Designing a nanobody against a DUF559 domain-containing protein

The target is a DUF559 domain-containing protein from Actinomycetes: MHVQARVVDERGVVLARVDFLFDQGVIGEFDGRVKYSSHLRPGETSADVVFREKLREDALREAGWIVIRWTWAVLAHPDRLIQRIRRALDEAHRQQRPSRLWVPAA

The starting nanobody, numbered sequentially along its chain: QVQLQESGGGLVQAGDSLRLSCTTSGSTSRIIGVGWFRQAPGEEREFGASIETDGSTEYADSVKGRFTISRDNAKNTVYLQMNSLKAEDTAVYYCAALVYSSGSPPGLGVYWGQGTQVTVSS

Structure prediction before any mutation:
Amino acid sequence: MHVQARVVDERGVVLARVDFLFDQGVIGEFDGRVKYSSHLRPGETSADVVFREKLREDALREAGWIVIRWTWAVLAHPDRLIQRIRRALDEAHRQQRPSRLWVPAA
Amino acid sequence: QVQLQESGGGLVQAGDSLRLSCTTSGSTSRIIGVGWFRQAPGEEREFGASIETDGSTEYADSVKGRFTISRDNAKNTVYLQMNSLKAEDTAVYYCAALVYSSGSPPGLGVYWGQGTQVTVSS
Repeated sequence: MHVQARVVDERGVVLARVDFLFDQGVIGEFDGRVKYSSHLRPGETSADVVFREKLREDALREAGWIVIRWTWAVLAHPDRLIQRIRRALDEAHRQQRPSRLWVPAA
Repeated sequence: QVQLQESGGGLVQAGDSLRLSCTTSGSTSRIIGVGWFRQAPGEEREFGASIETDGSTEYADSVKGRFTISRDNAKNTVYLQMNSLKAEDTAVYYCAALVYSSGSPPGLGVYWGQGTQVTVSS
């Protein structure tokens, strides 16, 4: 598992920096509304951020990554999170996608 | 590698306020965030509030608007300001740190404090 890894396309262009990257093709992220509000660009509304984050997530999935999201609440039940991560890893393994590219955090 | 110590619990009346503190020590530079959880007798531990290193916060619906989480990085301390306390807020309150590690097995760990009792009488 790697934190703050950068997912790239086949040209080496960074698609996203992600919270957690599991080597078998799974991305894990905290899901929180406050983070969307803190990422506003000049002239951008909260709805614009939601749309931009959807496009980002779609790009990650198109590049062959499985994306799972969780909240702090699940940390009270770590077994549930471990099971979700394991299910995602099993799915990534069944897909056998060879083009999942990433580089370490800077 | 990370130790957490809660303080500030006690017995208060419904409607009162109380501030809990969570002091972290050890490898604190690897902390991604700190959360407050609570556990009433005979119940499962439940999420209350969290704060991440970027300042992002989250609250459970049951405490939103009454509790405020904040942080003093110079003191390695996270606070939970609890206002308008109710009898149903009676619980042991735990802080937890989400920590990343460069080592095996997982790169992610959760460290818990010992807990502090909060009792709200009517």

Every structure and outcome here is a computed prediction, not a laboratory measurement.

Step 1. How does p.Gly35Gln + p.Ser56Ala + p.Leu108Glu in the binder look for binding?

Result: Poor; predicted binding deteriorates. Leu108 originally rests against the target's Met1 and Phe20, a greasy patch that may not suit a charged glutamate. The variant cannot be placed reliably, however, so the cause stays open.

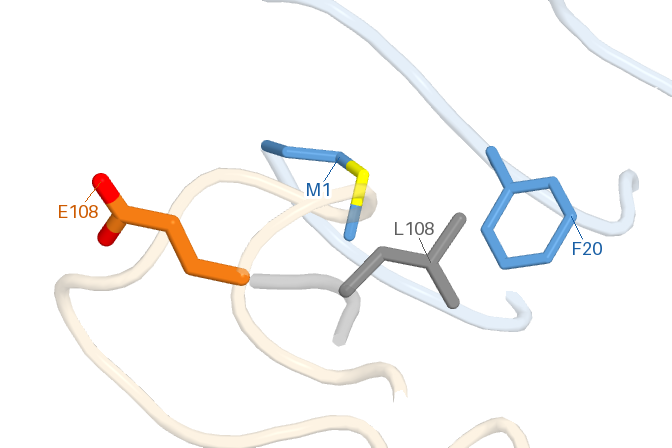
p.Leu108Glu overlaid on the earlier pose near target Met1 and Phe20, with the old side chain gray, the new one orange and target residues blue. The close-ups each come from a single predicted structure, whose polar contacts are dashed; only those that persist from model to model count as bonds in the text.

Step 2. Is binding preserved, improved, or reduced following p.Val34Ile + p.Leu108Arg?

Result: Preserved in the prediction, so the starting design stays. The binder shifts: Arg108 lies against target Ile82, while binder Pro106 takes over target Met1 and Phe20, perhaps compensating for the missing leucine. Position 34 still only grazes target Trp72.

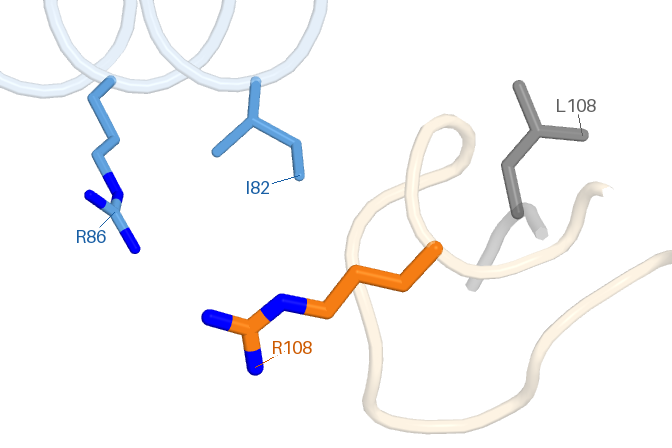
p.Leu108Arg near target Ile82 and Arg86, with the old binder overlaid on the new pose.

Step 3. Would p.Ser101Ala + p.Leu108Ile help or hurt the interaction?

Result: Neither, really, as modelled, and neither mutation is kept. Ile108 holds target Phe20 and trades Met1 for Trp70. Binder Pro106 picks up Met1, but binder Phe37 loses target Leu75, so gains and losses may cancel.

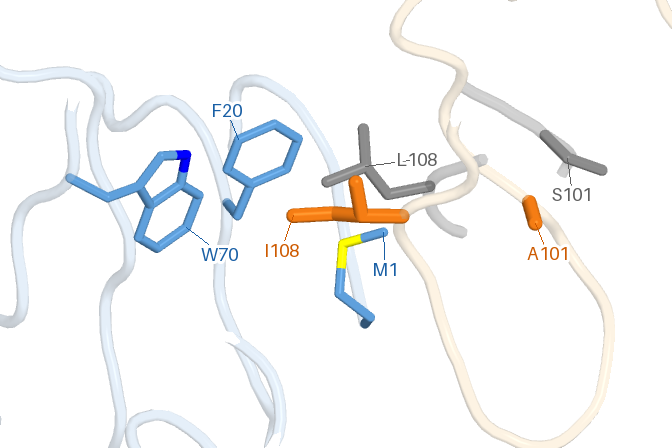
p.Ser101Ala + p.Leu108Ile with target Met1, Phe20 and Trp70.

Step 4. If you tried p.Gly33Trp + p.Ala96Met, what would you anticipate?

Result: A predicted decline. Both original residues are small and just brush target Trp72. Larger ones may crowd it, though there is no dependable pose to confirm this.

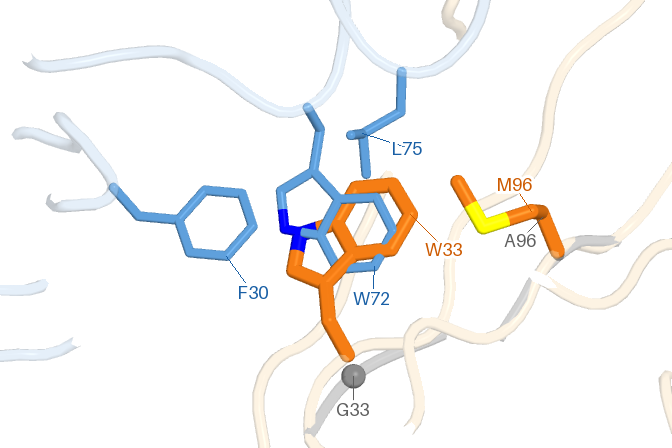
p.Gly33Trp + p.Ala96Met overlaid on the earlier pose, with target Phe30, Trp72 and Leu75.

Step 5. How does p.Gly33Glu + p.Gly107Phe + p.Leu108Ile look for binding?

Result: Poor; computed binding weakens, and the binder's placement becomes uncertain. Ile108 is tolerated in step 3, so suspicion falls on replacing the glycines, which lightly touch target Trp72 and Met1.

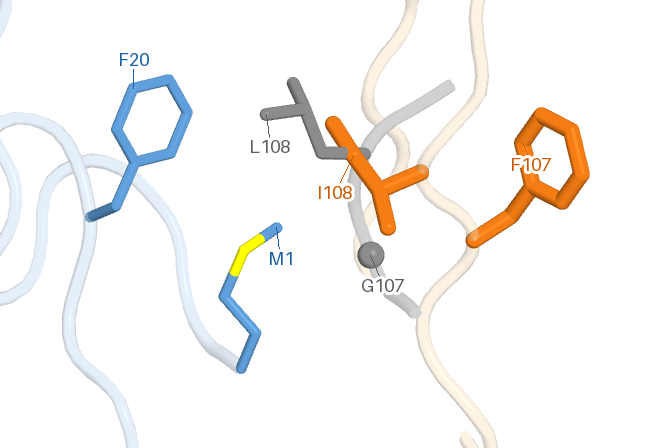
p.Gly107Phe + p.Leu108Ile overlaid on the earlier pose, with target Met1 and Phe20.

Step 6. Is binding preserved, improved, or reduced following p.Gly33Asn + p.Glu52Leu + p.Tyr100Trp?

Result: Reduced in the prediction, with no trustworthy pose. Beforehand, Glu52 hydrogen-bonds to target Trp72 and Tyr100 leans on target Val3. A leucine side chain cannot make that bond, but any of the mutations could be responsible.

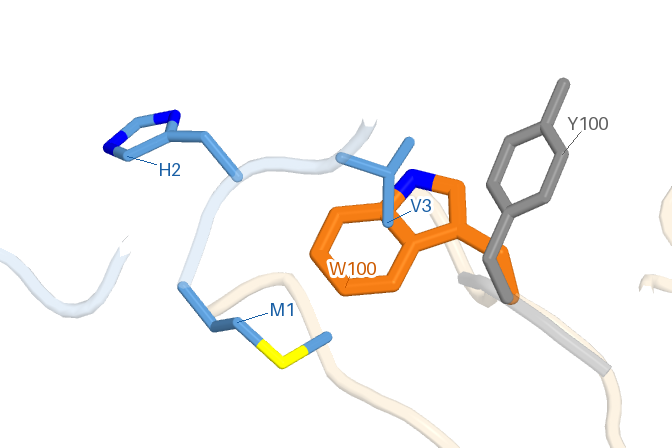
p.Tyr100Trp overlaid on the earlier pose, with target Met1, His2 and Val3.

Step 7. Would p.Ile32Asp help or hurt the interaction?

Result: Help, as modelled, making this the best design so far. Position 32, in CDR1, gives up packing on target Phe20 and now grazes Arg33, whose positive charge suits aspartate. The pose shifts: binder Arg45 meets target Ala76 and forms a backbone hydrogen bond with His77, while binder Tyr100 reaches target Phe30. These gains may outweigh binder Leu98 losing target Leu75.

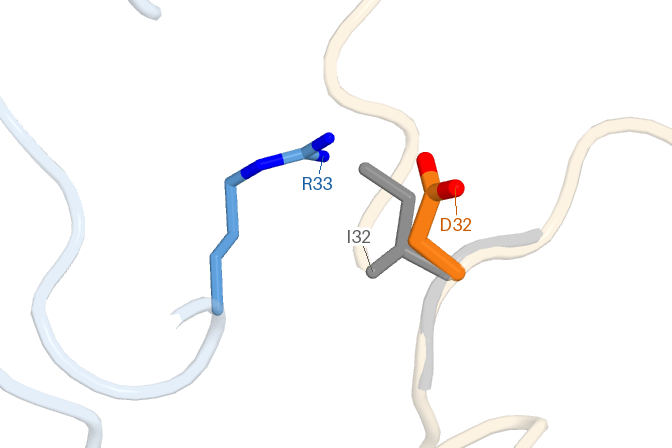
p.Ile32Asp near target Arg33, with the old binder overlaid on the new pose.

Step 8. With Asp32 carried forward, what would you anticipate from p.Leu98Tyr + p.Pro106Met?

Result: A decline in predicted binding. Tyr98 keeps leucine's contacts with target Phe30 and Trp72, and Met106 newly reaches target Ile85. However, binder Arg45 loses its hydrogen bond to target His77, which may cost more than the added packing returns.

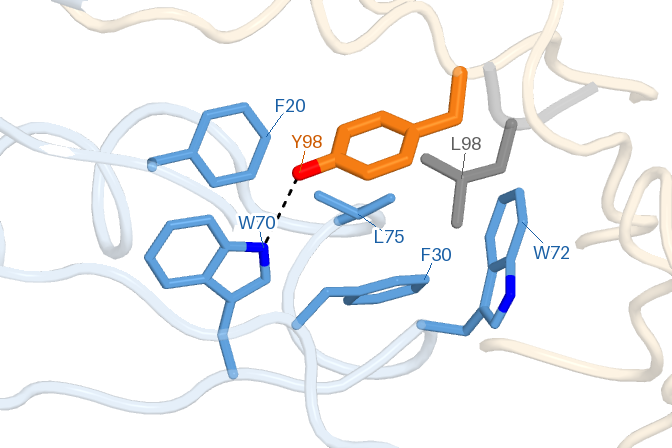
p.Leu98Tyr among target Phe20, Phe30, Trp70, Trp72 and Leu75.

Step 9. How does p.Val34Ile + p.Gly35Phe + p.Tyr100Phe look for binding?

Result: Very poor; modelled binding deteriorates sharply, and no reliable pose emerges. Phe100 retains the ring that tyrosine lays against target Phe30 and Arg33, and Ile34 is tolerated in step 2. Bulk at position 35, beside target Trp72, is the likeliest problem.

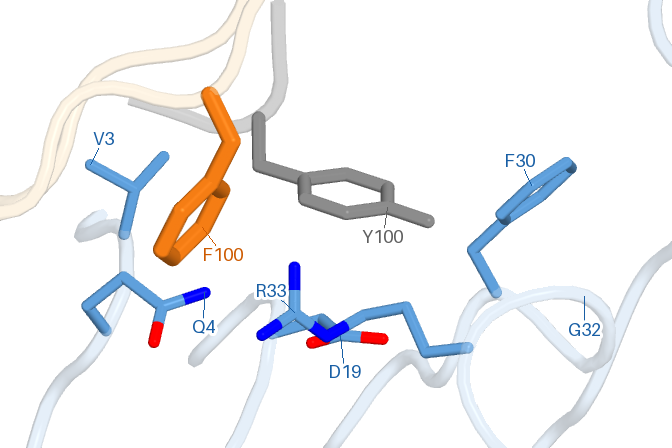
p.Tyr100Phe overlaid on the earlier pose, with target residues including Val3, Phe30 and Arg33.

Step 10. Is binding preserved, improved, or reduced following p.Leu98Tyr + p.Pro106Met + p.Leu108Trp?

Result: Improved in the prediction, and all three CDR3 mutations are kept. Only Trp108 separates this variant from step 8, so it makes the difference in this setting. Leucine touches target Phe20, Trp70 and Leu81; tryptophan's broad ring also covers Pro78, Ile82 and Ile85, plausibly burying more of this hydrophobic surface. Tyr98 adds target Leu75 and Met106 lies on target Ile82 and Ile85, although binder Tyr100 loses target Phe30 and Arg33.

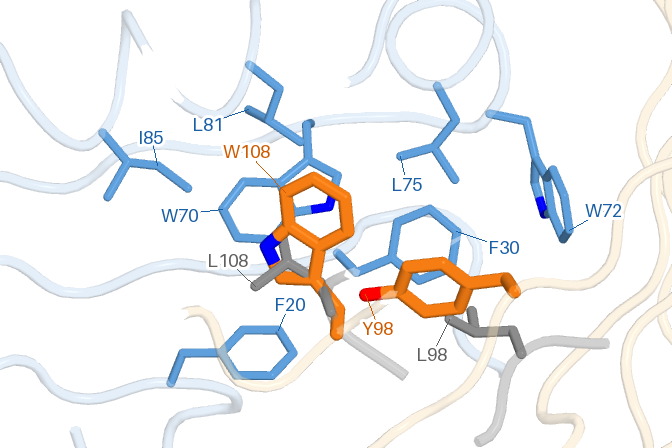
p.Leu98Tyr + p.Leu108Trp with target Phe20, Phe30, Trp70, Trp72, Leu75, Leu81 and Ile85.

Step 11. Would p.Glu52Asp + p.Ser102Arg + p.Pro105Gly help or hurt the interaction?

Result: Hurt, badly, as modelled. Asp52 keeps glutamate's charge but loses the hydrogen bond to target Trp72, probably because it is shorter. Arg102 drops serine's contact with target Val3, and packing elsewhere thins at target Leu75, Pro78 and Ile85.

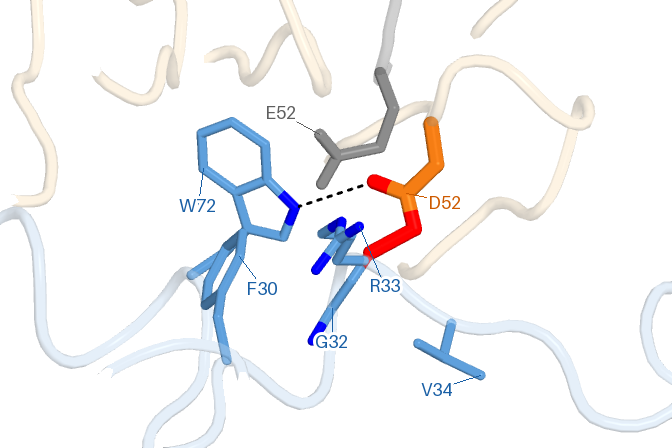
p.Glu52Asp with target Phe30, Gly32, Arg33, Val34 and Trp72.

Step 12. If you tried p.Ser102Arg alone, what would you anticipate?

Result: A predicted decline. Arginine touches target Val3 as serine does, and binder Val110 loses target Pro78, which offers little explanation. The milder drop suggests that the other mutations add to the damage in step 11.

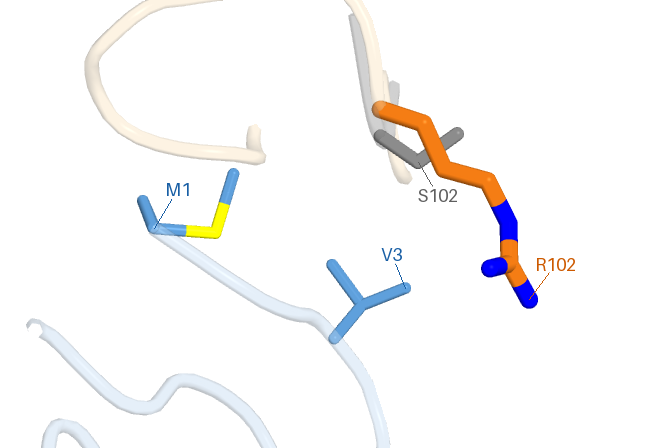
p.Ser102Arg with target Met1 and Val3.

Step 13. How does p.Glu52Gln + p.Glu58Trp + p.Gly107Ile look for binding?

Result: Very poor; computed binding falls steeply. The mutations alter a hydrogen-bond partner of target Trp72 and add bulk where Glu58 skims target Gly32 and Trp72 and Gly107 skims target Met1 and Phe20. With no credible pose, the cause is unresolved.

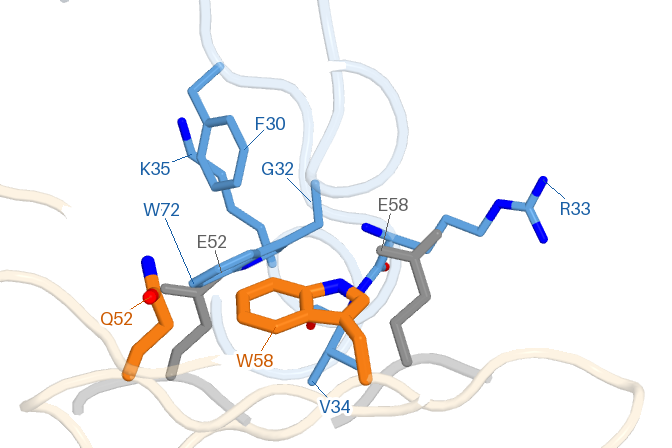
p.Glu52Gln + p.Glu58Trp with target residues including Gly32, Arg33 and Trp72.

Step 14. Is binding preserved, improved, or reduced following p.Arg30Gly + p.Asp32Ile + p.Pro105Gly?

Result: Improved in the prediction, giving a new best design so far. Asp32, by now in a salt bridge with target Arg33, reverts to an isoleucine that only brushes target Phe30. Positions 30 and 105 make little or no contact before or after. Binder Tyr100 gains a hydrogen bond to target Gln4, perhaps through loop rearrangement, but no single mutation can take the credit.

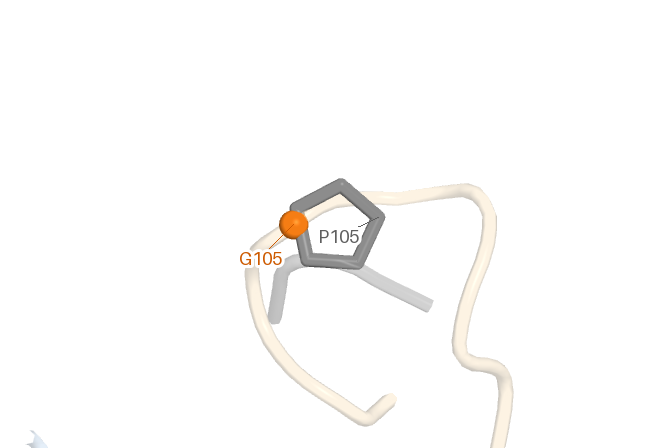
p.Pro105Gly, with no target residue near enough to draw.

Step 15. Would p.Thr53Ser + p.Gly109Ala help or hurt the interaction?

Result: Help, as modelled, and both are kept. Neither position touches the target consistently, before or after. Binder Trp112 gains packing on target Pro78, so the benefit may be indirect.

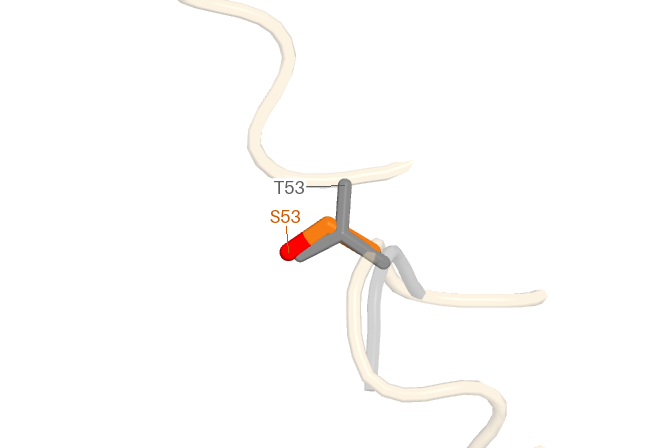
p.Thr53Ser, with no target residue near enough to draw.

Step 16. If you tried p.Gly35Tyr + p.Ser56Asn + p.Trp108Arg, what would you anticipate?

Result: A large predicted decline, with no reliable placement. A charged side chain replaces the ring spanning target Phe20, Trp70 and the neighboring helix, while tyrosine may crowd target Trp72. Either could explain the loss.

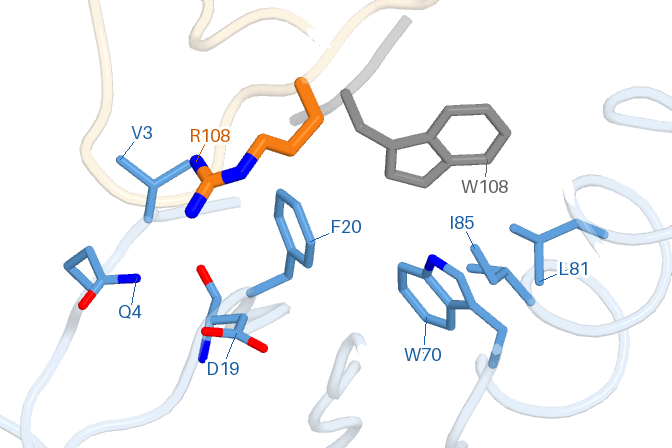
p.Trp108Arg overlaid on the earlier pose, with target residues including Phe20, Trp70, Leu81 and Ile85.

The best design overall comes from step 15 and is predicted to bind far better than the start. It carries p.Arg30Gly + p.Thr53Ser + p.Leu98Tyr + p.Pro105Gly + p.Pro106Met + p.Leu108Trp + p.Gly109Ala.

Its sequence: QVQLQESGGGLVQAGDSLRLSCTTSGSTSGIIGVGWFRQAPGEEREFGASIESDGSTEYADSVKGRFTISRDNAKNTVYLQMNSLKAEDTAVYYCAAYVYSSGSGMGWAVYWGQGTQVTVSS

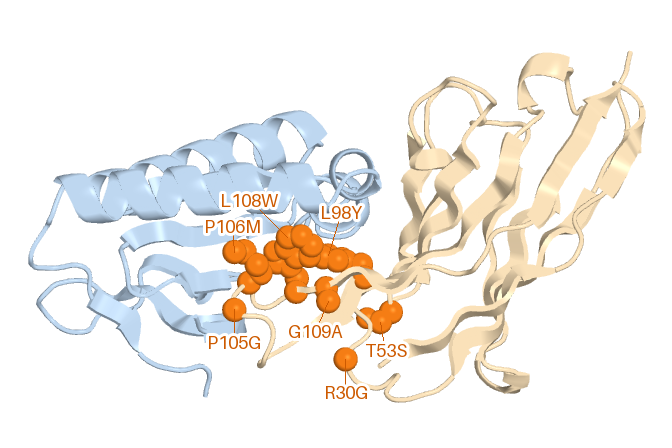
The final complex, with the target pale blue, the binder pale orange and side chains that differ from the start as orange spheres.

Against this target, the predictions favor large hydrophobic and aromatic side chains in CDR3. The clearest case is Trp108, covering target Phe20, Trp70 and the helix face from Pro78 to Ile85. Beside it, Met106 lies on target Phe22, Ile82 and Ile85. Tyr98 and Tyr100 combine ring packing with hydrogen bonds to target Trp70 and Gln4, respectively.

They also favor preserving the pocket around target Trp72: binder Phe37 and Phe47 supply aromatic packing, while Ser50 and Glu52 supply hydrogen bonds. Nearby, binder Glu44 and Arg45 hydrogen-bond to target His77, and Glu44 pairs with target Arg80.

The predictions argue against arginine at binder position 102 and against replacing the binder's Gly33, Gly35 or Glu52, although those three are only ever changed alongside other mutations. They point toward keeping the glycines beside target Trp72 and placing bulk at binder position 108, where there is hydrophobic surface to cover.